# Mutating a nanobody against an ArsD family protein

The target was an arsenic metallochaperone of the ArsD family from Listeria booriae.

Target sequence: MIKLTFFLDSRDSLKQSDEVELELFNSIFDKEFQESYLFVKEEQIVLDAFYLEDSLEPFLKNDEVIRLLKKDGSKALPITLQGEEIISTKKLPSVDDFSKIFDMGISVQYSDEG

Starting nanobody sequence, numbered sequentially rather than by an antibody scheme: EVQLVESGGGLVQPGGSLRLSCAASGFTFSEAMLSWVRQAPGKGLEWVATIHDVGSDIDYVDSVQGRFTISRDNAKKSLYLQMNSLRAEDTAVYYCARDFPYRRSGIKFFGKRGQGTLVTVSS

Modelled complex:
Amino acid sequence: MIKLTFFLDSRDSLKQSDEVELELFNSIFDKEFQESYLFVKEEQIVLDAFYLEDSLEPFLKNDEVIRLLKKDGSKALPITLQGEEIISTKKLPSVDDFSKIFDMGISVQYSDEG
Amino acid sequence: EVQLVESGGGLVQPGGSLRLSCAASGFTFSEAMLSWVRQAPGKGLEWVATIHDVGSDIDYVDSVQGRFTISRDNAKKSLYLQMNSLRAEDTAVYYCARDFPYRRSGIKFFGKRGQGTLVTVSS
Repeated sequence: MIKLTFFLDSRDSLKQSDEVELELFNSIFDKEFQESYLFVKEEQIVLDAFYLEDSLEPFLKNDEVIRLLKKDGSKALPITLQGEEIISTKKLPSVDDFSKIFDMGISVQYSDEG
Repeated sequence: EVQLVESGGGLVQPGGSLRLSCAASGFTFSEAMLSWVRQAPGKGLEWVATIHDVGSDIDYVDSVQGRFTISRDNAKKSLYLQMNSLRAEDTAVYYCARDFPYRRSGIKFFGKRGQGTLVTVSS
């Protein structure tokens, strides 16, 4: 089981993310991707995404997330955890981060209209 | 248990040809989508070609279209890449990989790949 938790500021600020990293983020939240991952890798993905614009409560339950928010304010976000380990701060995970988390190859050079 | 073993790489002059092979085991080969990907030194993975489980459904990256031919032999559980009219920019380690059946983005996802086979195109 792969468990990822995303702590995010707002949906508008998320749209400001790097285009490739945002596309990867959207892909892993797609049910079709999760089903394909289960089929090929035989492993479940559990995802949570919490937005500060919705509620502070999920953020308060994590000491490290709160520590980073106290240090950098909302500029600490996005914060991504794998299980309880912080793997990315101030941005969405990179292509390399996603490749390692999911143990898969990722190519960004697709040129056909999709 | 999934294994993919690439072979057939080597040194070749520009304009030359090579044929890469990939022996696969540990999954149902006839039902898998399969790809060749390559990696030049210091670069990320570049998708090259995909062949679907229905062998007539084939896609290539634009830079190799018309020069490279992907094929499969389900009886031998083997994937092939015929590379013609080779150029210096084709120099890379070539890998075969099981593709993911997910096609909603311009990003391609691949499962386990082999150790690769080095293709060097140099005069």

All structures here were computed rather than measured, so every effect on binding should be read as a prediction.

## 1. F100→Y + Y102→H

Both mutations lay in CDR3, the nanobody's third binding loop. F100 rested against Y37, V40, K41 and M104 of the target, while Y102 touched the target's S27, D30, E32 and F33 and hydrogen-bonded to D30. The variant underperformed the starting baseline in silico. Y100 kept the old contacts and added target S36, but H102 reached only E32 and F33. The lost hydrogen bond was a plausible cause, although the two mutations were not separated here.

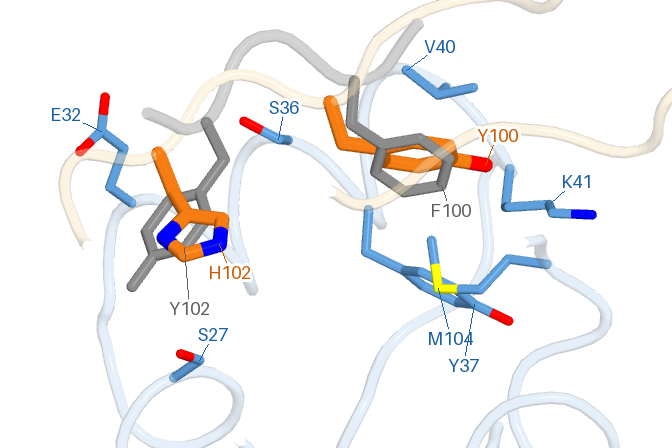
F100→Y + Y102→H near target E32, Y37 and V40, with old side chains in gray, new ones in orange and target residues in blue. Here and below, any dashes link polar atoms that lie close in one sampled model; the text follows the consensus of the predictions, so the two can differ.

## 2. Y102→D + S105→L

Y102, bonded to target D30, became aspartate, and CDR3 residue S105, which only grazed target E23, became leucine. By the model, this variant was far less likely to bind. No reliable pose emerged, leaving no new contacts to examine. Aspartate would have removed the ring and put a negative charge near the acidic D30 and E32, a likely penalty, though the leucine may have contributed.

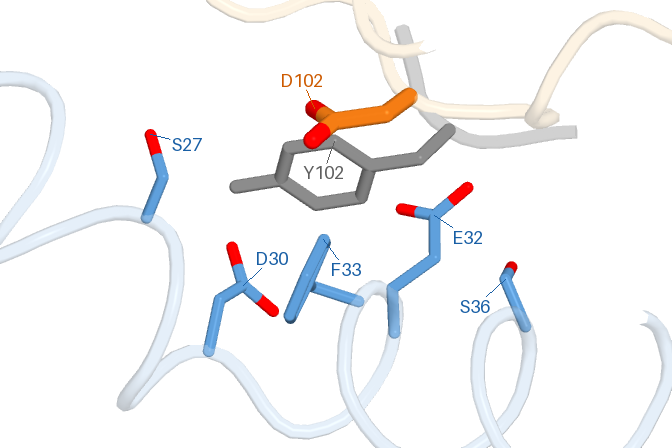
Y102→D beside target S27, D30, E32 and F33.

## 3. R98→I + R104→W

Two CDR3 arginines were replaced: R98 lay against target V40, and R104 formed a salt bridge with target D30. Predicted binding was weaker than the baseline's. I98 made no lasting contact, and W104 merely brushed target E23 and S27. Both hydrophobic replacements apparently gave up an interaction without finding a useful new one.

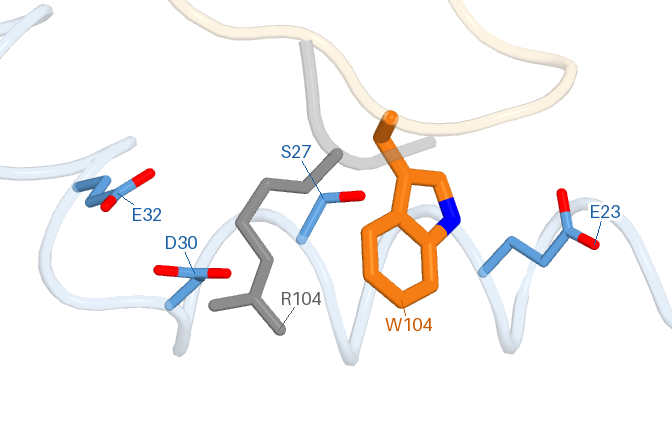
R104→W with target E23, S27, D30 and E32.

## 4. F100→L + R104→T

Leucine replaced F100 at the target patch of Y37, V40, K41 and M104, and threonine replaced R104, the partner of target D30. This variant outperformed the starting design in silico and became the baseline.

L100 contacted target F33, S36, Y37, V40 and M104, while T104 lay against target E23 and hydrogen-bonded to it. Nanobody G111 also gained a backbone hydrogen bond to target K41. A compact, branched side chain may have fitted the largely hydrophobic patch better, and the hydroxyl may have compensated for the salt bridge, but neither mutation could be credited alone.

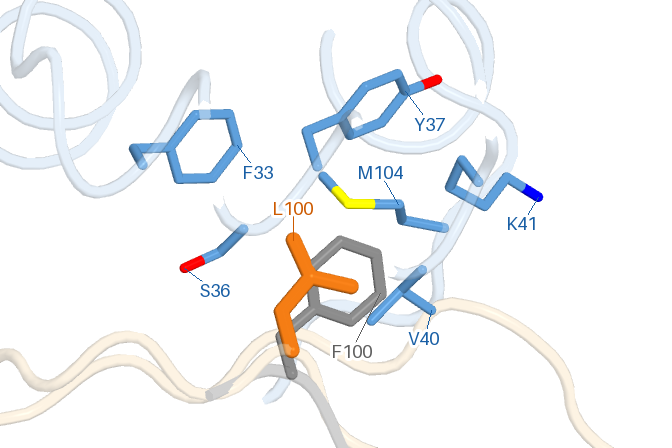
F100→L among target F33, Y37, V40 and M104.

## 5. Y102→L + S105→K

Y102, which spanned target S27, D30, E32 and F33, became leucine. S105, at the edge of target E23 and E113, became lysine. The model rated the variant less likely to bind than the new baseline. L102 touched target E32, F33 and S36 but lost S27 and D30, and K105 only skimmed E23. The hydrogen bonds from nanobody T104 and G111 also disappeared. Leucine probably could not replace the polar tip of tyrosine, and lysine found no salt bridge in return.

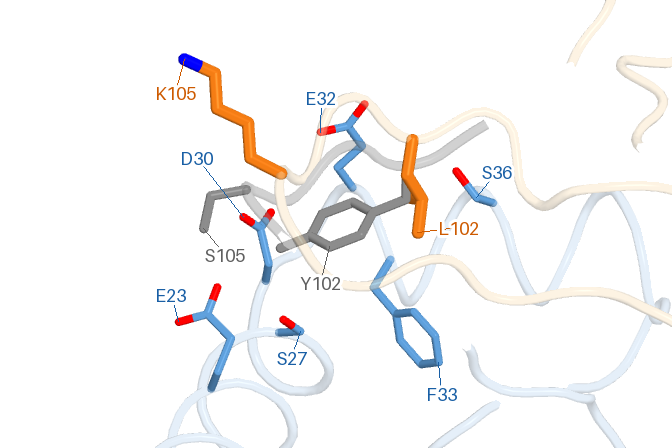
Y102→L + S105→K with target E23, D30, E32 and F33.

## 6. P101→N + S105→R

In CDR3, P101 rested on target S36 and made a backbone hydrogen bond to it, whereas S105 had only marginal contacts. The variant was predicted to bind more tightly, and both mutations entered the baseline.

N101 kept little contact with S36, and the bond from nanobody G111 to target K41 was lost. R105, however, formed a salt bridge with target E19 and a backbone hydrogen bond to target E23. A long, positive side chain suited this acidic surface and seemed the likelier source of the gain, although removing proline could also have relaxed the loop.

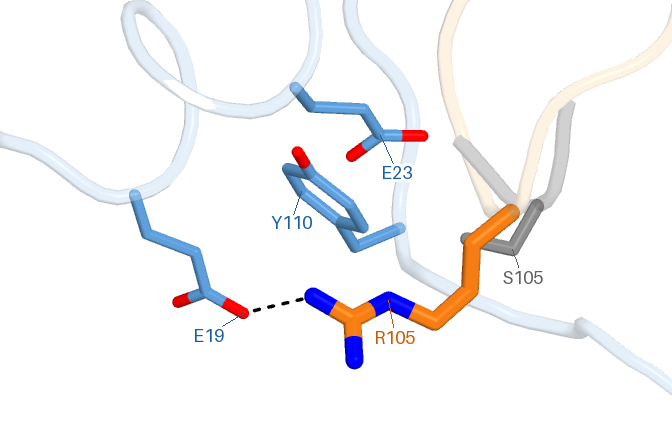
S105→R with target E19, E23 and Y110.

## 7. G106→Y

G106 in CDR3 shared a main-chain hydrogen bond with target Q109. Replacing it with tyrosine left predicted binding about the same, so the baseline stood. Y106 kept that bond, lay against target E19 and E23, and hydrogen-bonded to E19. Meanwhile, nanobody R105 lost its salt bridge to E19, and framework residue W47 lost a backbone bond to Q109. The gains and losses appeared to cancel.

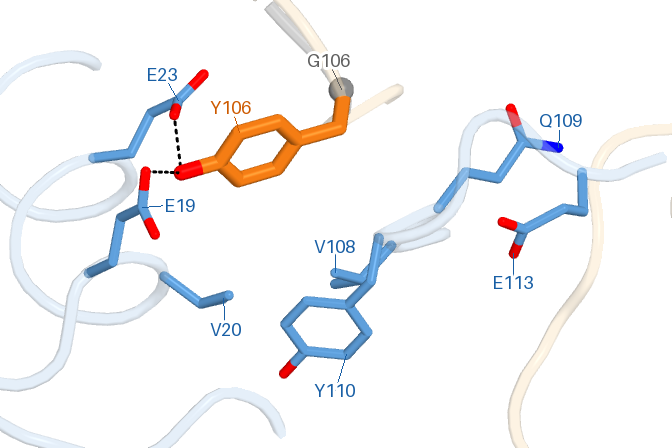
G106→Y near target E19, E23 and Q109.

## 8. T104→R

T104, hydrogen-bonded to target E23, reverted to arginine. The variant performed on a par with the baseline in silico and was not adopted. R104 formed a salt bridge with E23 and touched target N26 and S27, but nanobody R105 lost its bridge to target E19, and framework residues L45 and W47 lost backbone bonds to target S107. The similar showing of arginine and threonine suggested that leucine had supplied the gain in variant 4, though the surrounding loop had since changed.

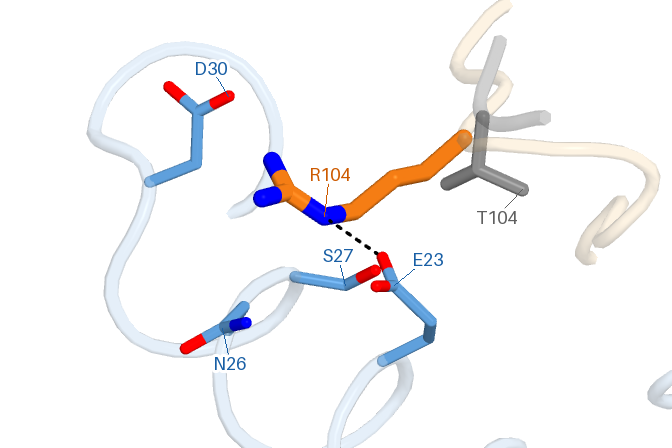
T104→R with target E23, N26, S27 and D30.

## 9. R98→F + R105→Q

R98 lay against target V40, and R105 engaged target E19 and E23. With phenylalanine and glutamine in their places, the nanobody was predicted to bind far more weakly. F98 still contacted V40, but Q105 only grazed target E23 and Y110, retaining neither the salt bridge nor the backbone bond. Those losses, along with the removal of two positive charges facing an acidic target, offered a likely explanation, with each mutation's share unresolved.

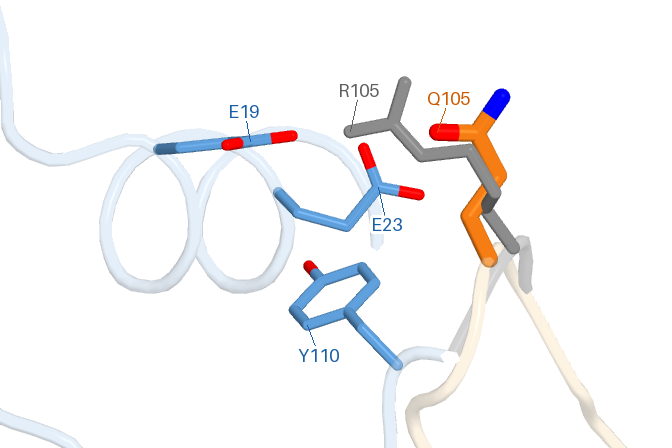
R105→Q beside target E19, E23 and Y110.

## 10. L100→W + F109→M

These CDR3 positions covered adjoining hydrophobic surfaces of the target: L100 touched F33, Y37 and V40, and F109 touched L24, S27, F33, M104 and I106. The variant greatly underperformed in silico. The model could not place it on the target with confidence. Tryptophan may have been too bulky, or flexible methionine a poor substitute for a broad ring, but there were no contacts to distinguish these possibilities.

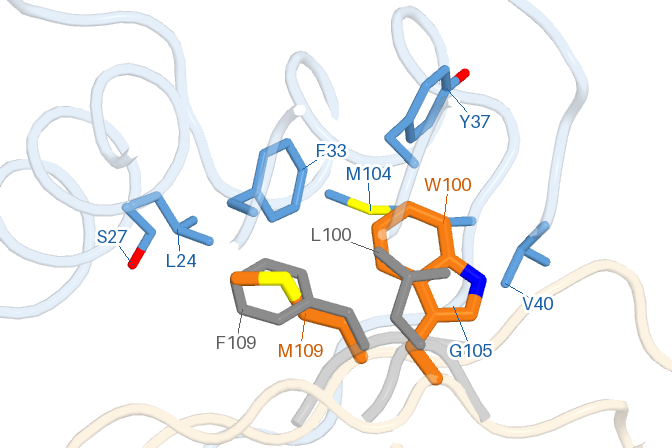
L100→W + F109→M among target L24, F33, Y37, V40 and M104.

## 11. T104→I + I107→L

T104 hydrogen-bonded to target E23, and I107, also in CDR3, rested on target E23 and L24. By the model, the variant was about as likely to bind as the baseline, which was retained. I104 barely reached target S27, while L107 kept both contacts and added target V108. Backbone bonds from nanobody L45, W47 and R105 were lost. The extra hydrophobic contact may have offset the missing hydrogen bonds, or those bonds may have mattered little.

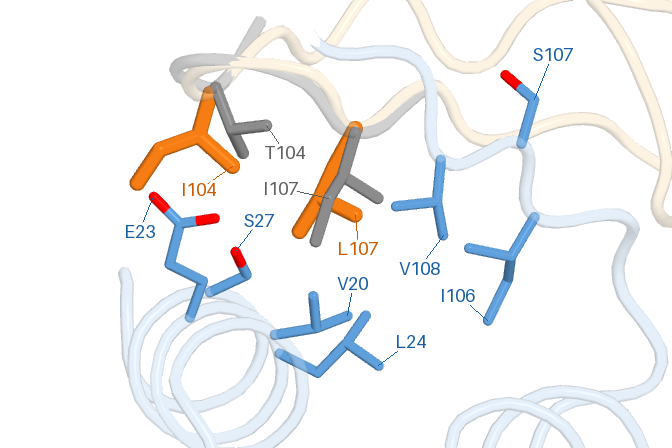
T104→I + I107→L with target E23, L24, S27 and V108.

## 12. G111→D

G111, near the end of CDR3, made only faint contact with target K41 and G105. The aspartate variant outperformed the baseline in silico and replaced it.

D111 settled against target V40 and K41 and formed a salt bridge with the lysine, while nanobody L100 gained contact with target M104. The predicted gain came even though nanobody R105 lost its bridge to target E19 and framework R113 now lay close to the like-charged K41. Aspartate probably helped by pairing with a local positive charge on an otherwise acidic target.

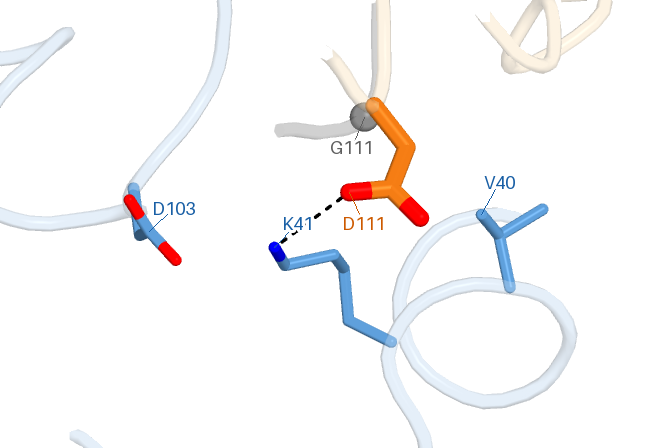
G111→D with target V40, K41 and D103.

## 13. N101→T + F110→S

N101 lightly touched target S36, and CDR3 residue F110 paired its backbone with that of target G105. This variant was less likely to bind, according to the model. T101 gained hydrogen bonds to S36, and S110 preserved the backbone pairing. Elsewhere in the nanobody, Y102 switched its hydrogen bond from target D30 to S27, R105 lost its bond to target E23, and F109 lost contact with target M104. The ring at 110 may have supported the loop's shape, although an effect of threonine could not be excluded.

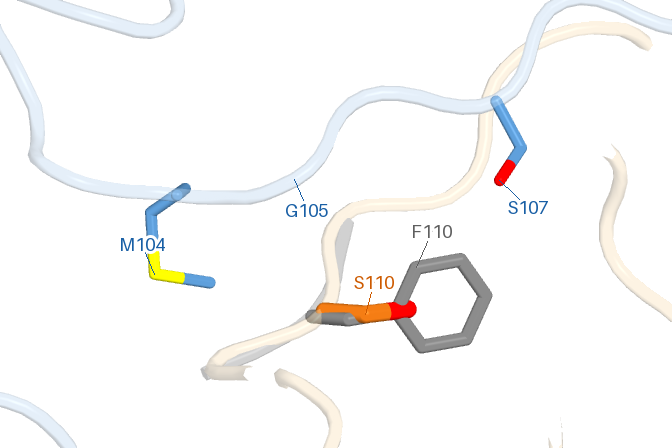
F110→S beside target M104, G105 and S107.

## 14. T104→N

Asparagine replaced T104, which lay against target E23 and hydrogen-bonded to it. Predicted binding was essentially unchanged, and threonine stayed. N104 bonded to the backbone of E23 and to target S27, while nanobody R105 lost its bond to E23 and D111 its contact with target V40. Position 104 again appeared able to trade one set of contacts for another.

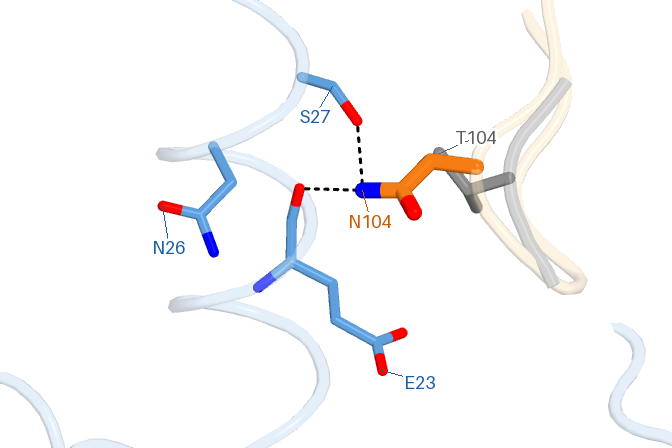
T104→N with target E23, N26 and S27.

## 15. I107→Y + F110→V

I107 sat on target E23 and L24, and F110 made its main-chain bond to target G105. The variant underperformed the baseline by a wide margin in silico. Both positions kept their contacts, and Y107 even added hydrogen bonds to target S27 and the E23 backbone. However, nanobody T104 and R105 lost their bonds to E23, and D111 lost contact with target V40. These changes did not readily explain so large a drop. The bulkier residue at 107 or the missing ring at 110 may have strained the loop.

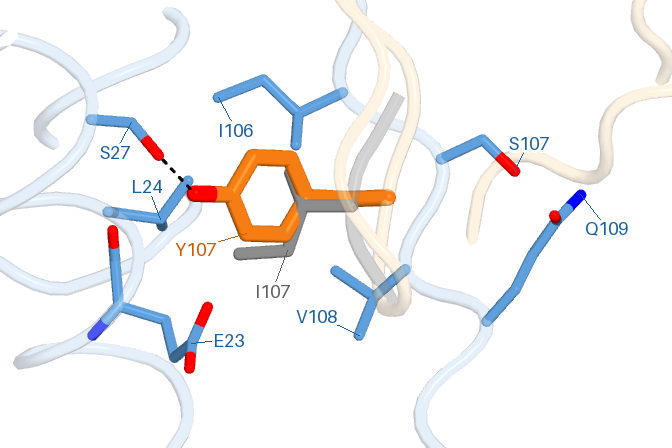
I107→Y among target E23, L24, S27 and V108.

## 16. G106→Y

This mutation recurred on the baseline containing D111, where nanobody G106 made backbone hydrogen bonds to target E23 and Q109. The variant roughly matched the baseline in silico and was not carried forward. Y106 kept the Q109 bond and lay against target E19 and Y110, but no longer bonded to E23. The site seemed to have room for a ring without benefiting from one.

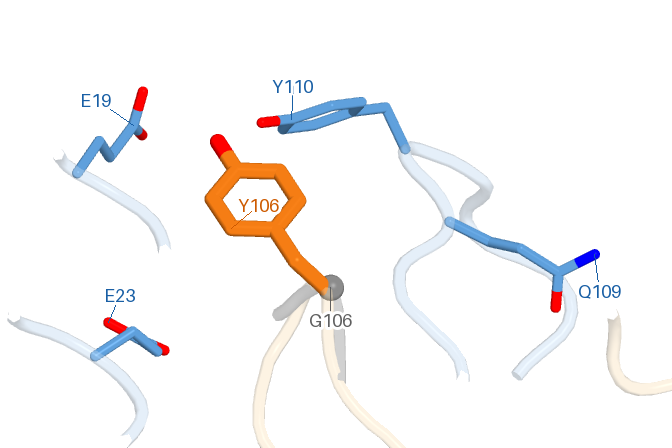
G106→Y with target E19, E23, Q109 and Y110.

## 17. Y102→H

Histidine replaced Y102, which touched target S27, D30, E32 and F33 and hydrogen-bonded to D30. The variant was predicted to bind more weakly. H102 still touched S27, D30 and F33 but lost E32 and the hydrogen bond. Nanobody T104 and R105 also lost their bonds to target E23, and F109 its contact with target M104. This single mutation isolated a cost at position 102, probably because the shorter histidine could not both rest on F33 and bond to D30.

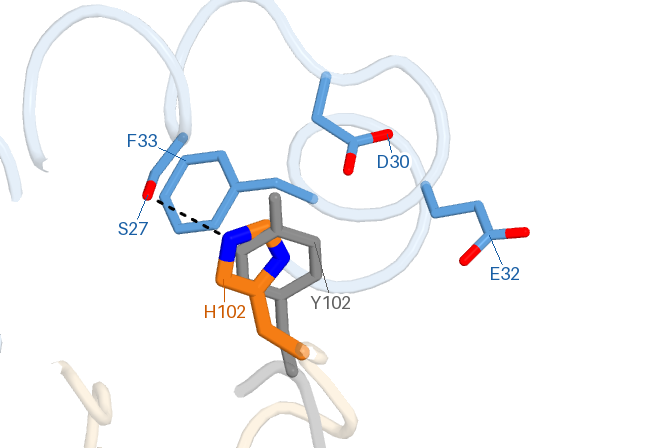
Y102→H beside target S27, D30, E32 and F33.

## The best design and the target's preferences

The best design was variant 12, which carried F100→L + P101→N + R104→T + S105→R + G111→D. It far outperformed the starting nanobody in silico, and its interface was modelled with confidence.

Final sequence: EVQLVESGGGLVQPGGSLRLSCAASGFTFSEAMLSWVRQAPGKGLEWVATIHDVGSDIDYVDSVQGRFTISRDNAKKSLYLQMNSLRAEDTAVYYCARDLNYRTRGIKFFDKRGQGTLVTVSS

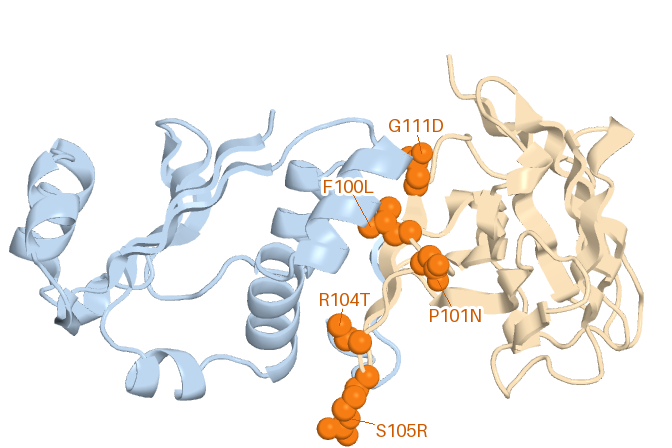
The final complex, with the target in pale blue, the nanobody in pale orange and side chains differing from the start as orange spheres.

The predictions favored a CDR3 that covered the target's hydrophobic surface while pairing with its backbone. Nanobody L100, I107 and F109 together covered target L24, F33, Y37, V40, M104 and I106. The main chain of nanobody G106, K108 and F110 bonded to target Q109, S107 and G105, respectively, with framework L45 alongside. Around this core, the model preferred tyrosine at 102 to reach target D30 and aspartate at 111 to pair with target K41. Arginines at 98 and 105 were also favored, though only on the evidence of paired mutations.

Position 104 tolerated threonine, arginine, asparagine and, together with leucine at 107, isoleucine, while 106 accepted glycine or tyrosine. The predictions argued against shorter or acidic side chains at 102. With less certainty about the individual mutations, they also argued against tryptophan at 100, tyrosine at 107 and removal of the rings at 109 and 110. Extra hydrogen bonds brought no predicted gain when they came at the expense of the loop's wider fit.